Let's start with the target: the pilus assembly protein PilZ from Methylobacterium, or possibly one domain of it. The binder is a small helical protein of 84 residues. Everything here is computed: the structures are models, and each effect on binding comes from a calculated interface score, not an experiment.

Target sequence: MVFVLGERSAMDTERRRQRRDDAFKTGTLFFAEGRQCADCLVWNLSMFGAMLEVEDDTEVSNSGRFICERLYADRAYRMIWRDGRKLGIEFED

Starting binder: SSEFLKNLSFLDYLLMEGEVAEKRPQAKDALNKMLAWAKAQPRPSQAMVQAAQEALRLADQNDREGLEEAIDVGEDYLWDLKHQ

The two are predicted to dock like this:
């Protein structure tokens, strides 16, 4: 049995890269009791929340509904942070 | 756990953007808040505390692996809390 010295290191690098990978799918935020919405790009989705991107001048309510059909997500949300076009949400349901 | 998730997700955001070095004070703040929250729980997670402390120790050296580990451990911690 012969281990090539770099094989383990390459596998570790790929695992770290995979942890950085996000599903880039389009979603929609609905707020004002469903009367307003904003399109978003989903950078990261977990059972607890999501990291999203919207257009620069897009106003997003602190709470509402997040829907992304491609990821089978339809969740009540609360915004927990925002940095310009990027925002983090927590799911409340 | 809302405060913990806020800081965890913000930290992960900084890592993904490659901005940890540029926003090091904010990254440290998030880690400190995660650490404080974990220590305040009725049954503190030793793994979460240790991972956050190690990431803080290495923060001034631009270490990515310690930060990634803290994020991974934090996600596992949230999962464990939800399924207690």
């Amino acid at each position: 049995m012969v281990f090539v010295l770099g094989e383990r290191s390459a596998m570790d690098t790929e695992r770290r890269r995979q942890r950085r990978d996000d599903a880039f799918k389009t979603g929609t935020l609905f707020f004002a009791e469903g009367r307003q919405c904003a399109d978003c790009l989903v950078w990261n989705l977990s059972m607890f929340g999501a990291m999203l991107e919207v257009e620069d001048d897009t106003e997003v309510s602190n709470s509402g509904r997040f829907i992304c059909e491609r990821l089978y997500a339809d969740r009540a949300y609360r915004m927990i942070w925002r940095d310009g076009r990027k925002l983090g949400i927590e799911f409340e349901d | 756990s809302s405060e913990f998730l806020k800081n965890l997700s913000f930290l992960d955001y900084l890592l993904m953007e490659g901005e940890v070095a540029e926003k090091r004070p904010q990254a440290k703040d998030a880690l400190n808040k995660m650490l404080a929250w974990a220590k305040a729980q009725p049954r503190p997670s030793q793994a979460m505390v240790q991972a956050a402390q190690e990431a803080l120790r290495l923060a001034d050296q631009n270490d990515r692996e310690g930060l990634e580990e803290a994020i991974d451990v934090g996600e596992d911690y949230l999962w464990d809390l939800k399924h207690q």

In the starting model, the binder's helix 1 does most of the work. Its L5 sits against the target's F48, I80 and E90, F10 meets W81, and M16 rests on W43 and M51. Y13 touches M51, W81, D83 and K86, with a hydrogen bond to D83. Around them, S2 bonds to R78 and E90, D12 to N44, and E17 pairs with K86. Helix 4 adds L78 on F48, with W79 and K82 on M47. One awkward spot is the binder's E19, an acid close to the target's acidic D83.

## D12Q with R64N

Our first variant changes two binder residues. D12, on helix 1, hydrogen-bonds to the target's N44; R64, on helix 4, has no lasting contact. The pair is predicted to be deleterious, so the starting design remains the running best. The variant's modelled placement is too uncertain to read new contacts from. Perhaps glutamine, longer and uncharged, is a poor stand-in for aspartate, but the two substitutions are not separated.

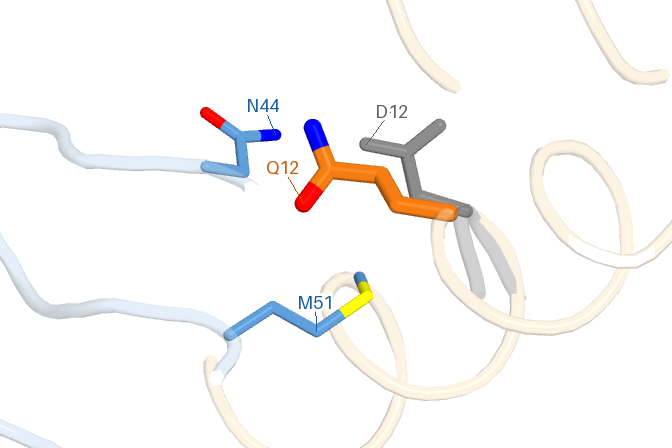
Close-up of D12Q laid onto the earlier design's pose, with the old side chain gray, the new one orange, and the target's N44 and M51 blue. Dashes in these pictures mark polar contacts in a single prediction; the discussion ignores those that don't recur across predictions.

## L5F with D12W

Back to the starting design, and to helix 1. L5 lies against the target's F48, I80 and E90, and D12 again holds N44. Both become large aromatics. This variant underperforms the running best in silico and is set aside. Again the model gives no trustworthy contacts. Added bulk may be hard to fit at one or both positions; we can't say which.

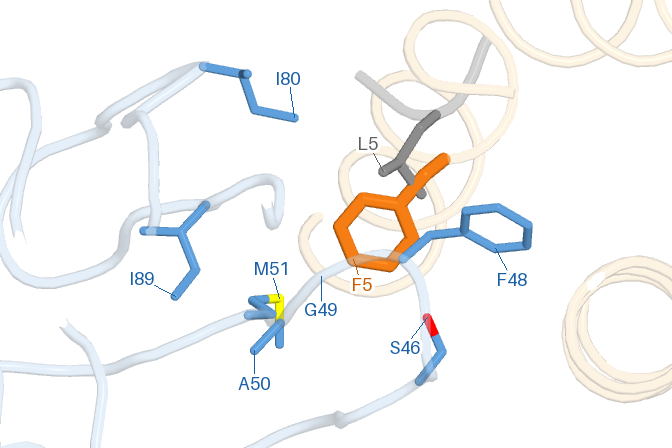
Close-up of L5F, with the target's S46, F48, G49, A50, M51, I80 and I89.

## M16I

Now a single substitution. M16, further along helix 1, covers the target's W43 and M51. Isoleucine is also greasy, but shorter and branched. The modelled interaction gets weaker, and M16 stays. The predicted pose is unreliable, so the new contacts are unknown. A likely reason is shape: methionine's long, flexible chain may suit this patch better.

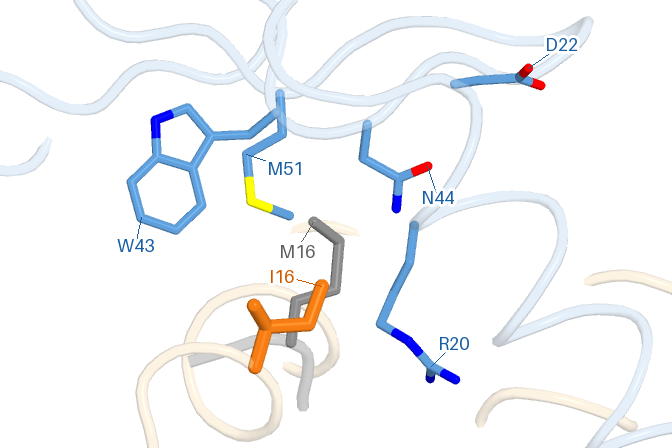
Close-up of M16I, with the target's R20, D22, W43, N44 and M51.

## L78F

Over to helix 4, where L78 sits against the target's F48. Would an aromatic partner for that phenylalanine do better? The variant is expected to be a weaker binder, and leucine is kept. With no dependable placement for the new complex, we can only infer that the larger ring fits less well here.

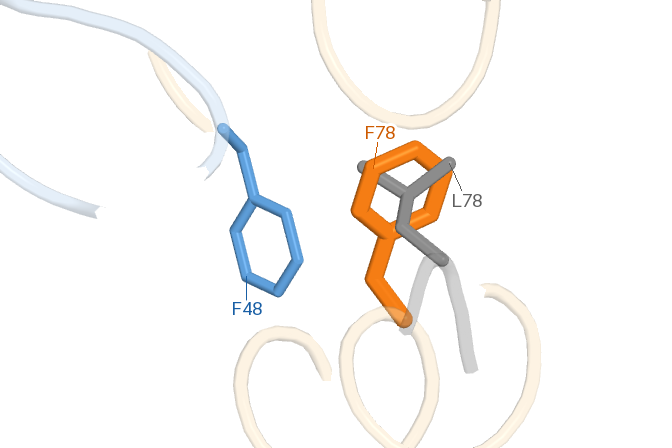
Close-up of L78F, with the target's F48.

## V73F

Still on helix 4, V73 has no steady contact with the target. Phenylalanine reaches further. This substitution is expected to help a great deal, and the variant becomes the running best. F73 now rests on the target's L5, probably because the larger greasy side chain can reach that greasy neighbor. Nearby, the binder's D72 contacts R15, including through a backbone hydrogen bond, and D76 forms a salt bridge with R8. E19 is no longer crowded against D83.

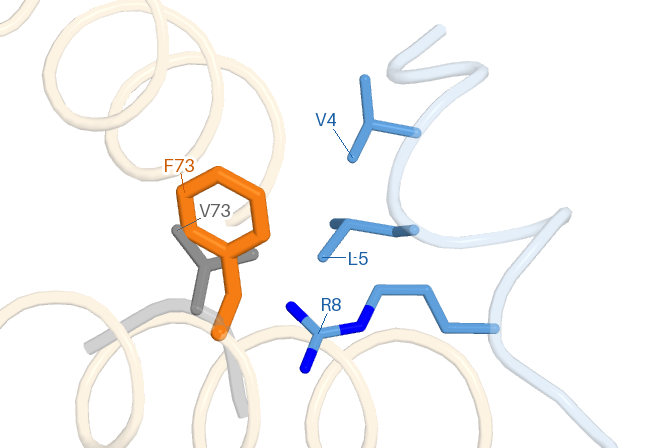
Close-up of V73F, with the old binder laid onto the new pose and the target's V4, L5 and R8.

## E19P

With F73 in place, we turn to E19, in the loop after helix 1. It now has no steady target contact. Proline outperforms it in silico by a clear margin, and is carried forward. P19 doesn't touch the target either, though the binder's D12 now also rests on M51. Direct contacts don't explain the gain; a stiffer loop is one possibility.

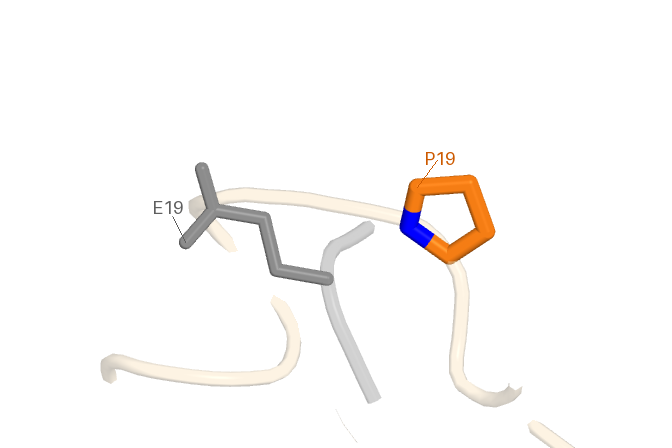
Close-up of E19P, with the old binder laid onto the new pose and no target residue close enough to be drawn.

## F10Y with W37F

F10, on helix 1, lies against the target's W81. W37, on helix 2, has no steady target contact. Together, the two substitutions are predicted to be deleterious, so neither is kept. Yet Y10 still covers W81, F37 still touches nothing on the target, and the binder's A70 even gains a contact with L5. The contacts leave this loss unexplained.

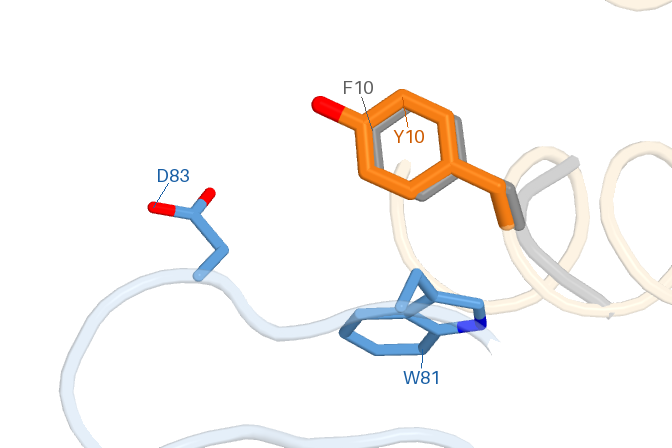
Close-up of F10Y, with the target's W81 and D83.

## Y13F

This one is almost a textbook test. Y13, on helix 1, touches the target's M51, W81, D83 and K86 and hydrogen-bonds to D83. Phenylalanine keeps the ring and drops the hydroxyl. The modelled interaction gets much weaker, and tyrosine stays. F13 still touches all four residues, but the bond to D83 is gone, which probably matters beside a charged side chain. Elsewhere, the binder's L5 loses I80 and D72 loses a salt bridge with R15.

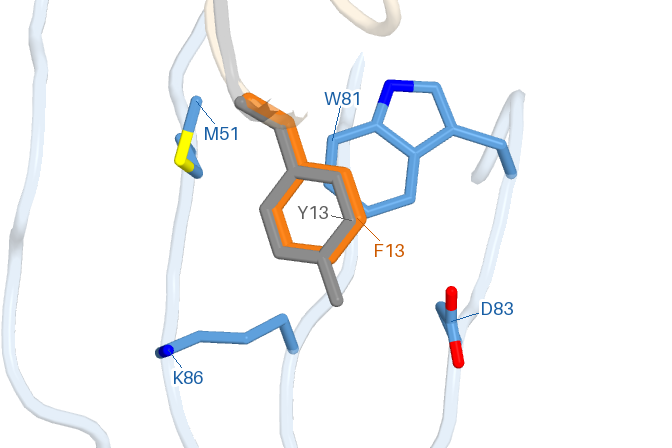
Close-up of Y13F, with the target's M51, W81, D83 and K86.

## Q50E

Q50, on helix 3, grazes the target's V2 and F3. Glutamate is about the same size but negatively charged. The substitution is predicted to be neutral, and the running best doesn't change. E50 grazes M1 and F3 instead. With such slight contact on either side of the swap, there is probably little for the charge to alter.

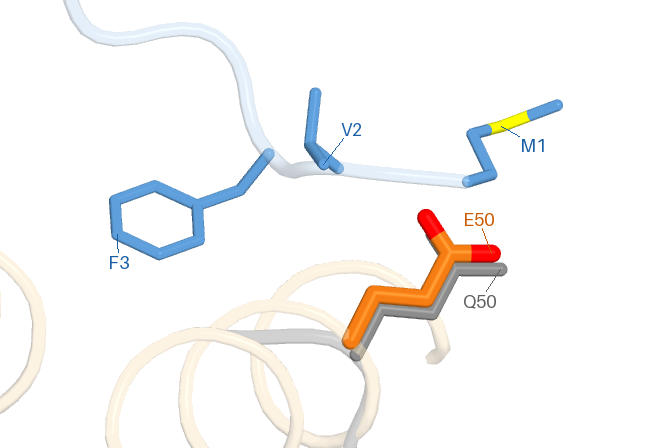
Close-up of Q50E, with the target's M1, V2 and F3.

## E75L

On helix 4, E75 forms a salt bridge with the target's R19. Leucine trades that charge for grease. The variant is expected to be a far weaker binder, and glutamate is retained. L75 does find F48, and the binder's W79 joins it there, but the link to R19 disappears and D72 gives up its salt bridge with R15. Among arginines, losing a negative charge likely costs more than the new greasy contact returns.

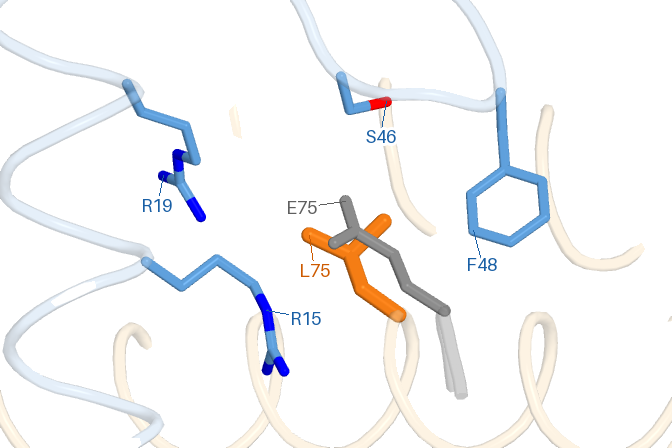
Close-up of E75L, with the target's R15, R19, S46 and F48.

## Y13H, A47E and A70F

Three substitutions at once. Y13 has the contacts we just saw, including its bond to D83. A47, on helix 3, has no steady target contact, and A70, on helix 4, only brushes L5. The trio is predicted to be beneficial, and all three become part of the running best. H13 keeps the four neighbors and hydrogen-bonds to both D83 and K86. E47 makes no steady contact, F70 skims F3, and the binder's S9 now rests on W81. Histidine's polar ring may help, but the gain belongs to the set.

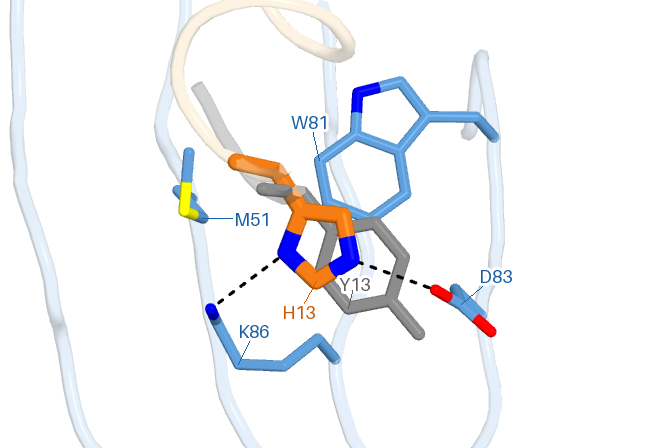
Close-up of Y13H, with the target's M51, W81, D83 and K86.

## H13N, A51G and E69R

Another trio. H13 holds the contacts just described, while A51 on helix 3 and E69 on helix 4 both lie against the target's F3. This variant is expected to hurt badly, and is dropped. Its placement is too doubtful for any contacts to be read. Asparagine has no aromatic ring to offer M51 and W81, which may contribute, but the three effects can't be untangled.

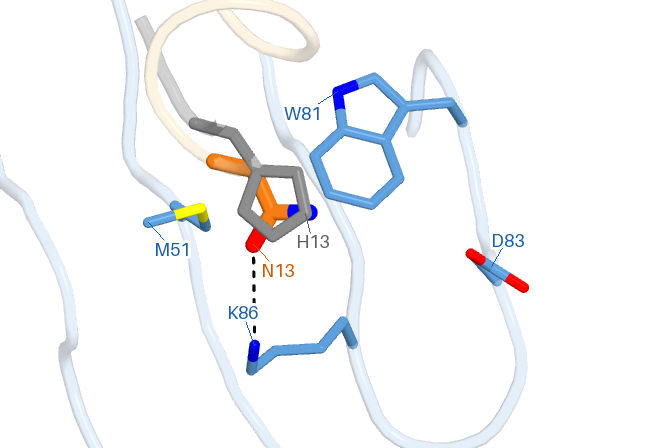
Close-up of H13N, with the target's M51, W81, D83 and K86.

## F10Y

Here is F10Y again, this time alone and on the newer running best. F10 still sits on the target's W81. In silico, the variant performs about as well as its parent, so phenylalanine stays. Y10 keeps the W81 contact, and the retained aromatic ring probably explains the small effect. That casts some suspicion on W37F in the earlier pair, though the background has changed since.

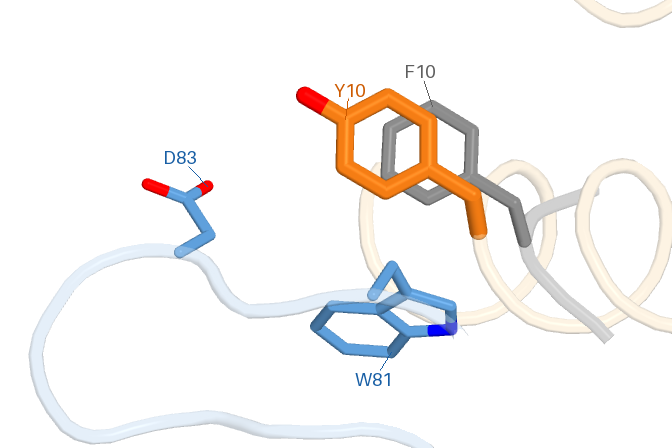
Close-up of F10Y, with the target's W81 and D83.

## D72Y with D80G

Both residues are on helix 4. The binder's D72 pairs with the target's R16 but sits close to the target's own acidic D12. D80 has no steady contact. The pair is expected to make a stronger binder, and both substitutions are carried forward. Y72 lies against the target's D12, R15, R16 and R19, with a backbone hydrogen bond to R15. Around it, the binder's D12 pairs with R19, E68 pairs with R16, and E69 bonds to the backbone of G6. Removing the clash of like charges may help; G80 still touches nothing.

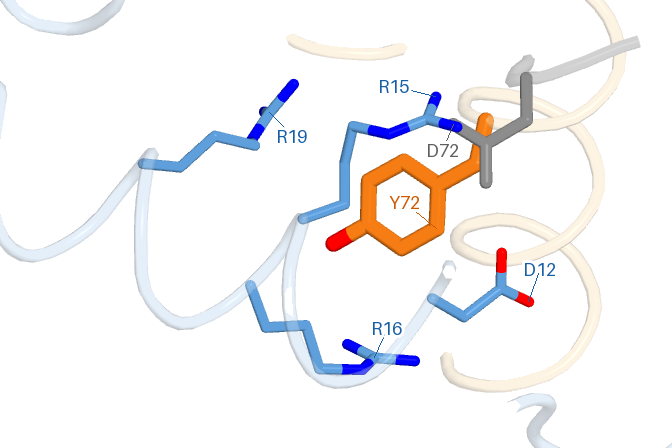
Close-up of D72Y, with the target's D12, R15, R16 and R19.

## D76E, L78Y and W79Y

Three neighbors on helix 4. D76 touches the target's M1 and pairs with R15, L78 sits on F48, and W79 covers M47. Changed together, they are predicted to be deleterious, and the running best stands. E76 pairs with R8 instead, Y78 adds a hydrogen bond to E90, and Y79 reaches both M47 and F48. But S2 loses its bond to E90, L58 loses L5, and Y72 loses its backbone bond to R15. Those losses may outweigh the gains.

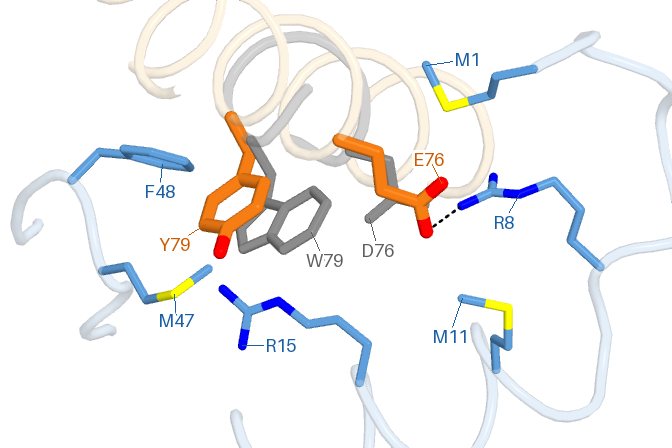
Close-up of D76E and W79Y, with the target's M1, R8, M11, R15, M47 and F48.

## F70D

Last, F70 on helix 4, which now rests on the target's F3. Aspartate is small and charged. The modelled interaction gets far weaker, and F70 stays. No reliable pose comes out, but a charged side chain is probably a poor partner for a phenylalanine.

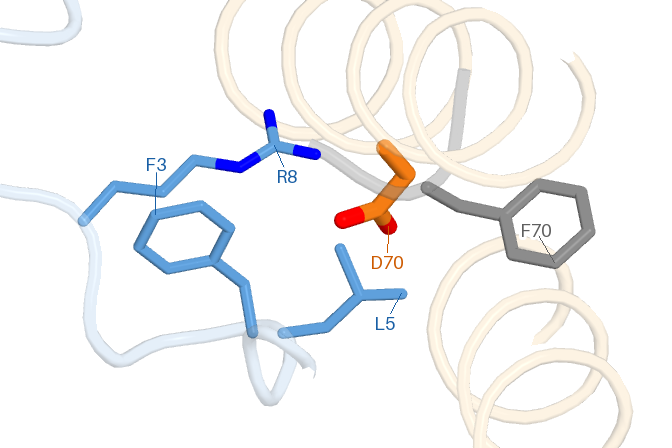
Close-up of F70D, with the target's F3, L5 and R8.

## What this target wants

The overall best is therefore the variant that brought in D72Y and D80G, on top of V73F, E19P, Y13H, A47E and A70F. It is predicted to be a far stronger binder than the starting design.

Final binder: SSEFLKNLSFLDHLLMEGPVAEKRPQAKDALNKMLAWAKAQPRPSQEMVQAAQEALRLADQNDREGLEEFIYFGEDYLWGLKHQ

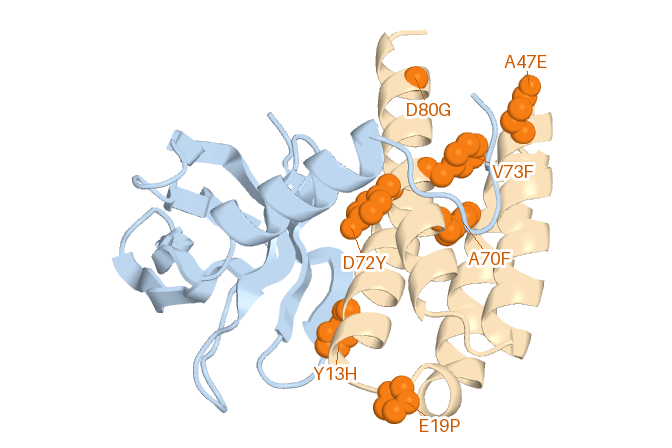
The whole final complex, target pale blue and binder pale orange, with the side chains that differ from the start shown as orange spheres.

On helix 1, the predictions favor a ring with a polar group at position 13, facing the target's M51, W81, D83 and K86. Plain phenylalanine fares far worse there; histidine and asparagine were tried only in company. Position 10 wants an aromatic for W81, and position 16 keeps methionine over isoleucine. Leucine at 5 and aspartate at 12 are the safer choices, though their replacements always came with partners.

On helix 4, phenylalanine at 73 has the clearest support, covering the target's M1, V2 and F3 in the final model. Position 70 also favors phenylalanine, and aspartate should be avoided there. Leucine at 78 beats phenylalanine on F48. The target's arginines call for acids: keep glutamate at 75, facing R15 and R19. Tyrosine at 72 looks good among those arginines, but it arrived with D80G.

The broad lesson is to match greasy with greasy, answer the arginines with acids, and keep acids away from the target's D12 and D83. Extra bulk is no guarantee of a gain, and E19P is a reminder that a residue can matter in the predictions without touching the target.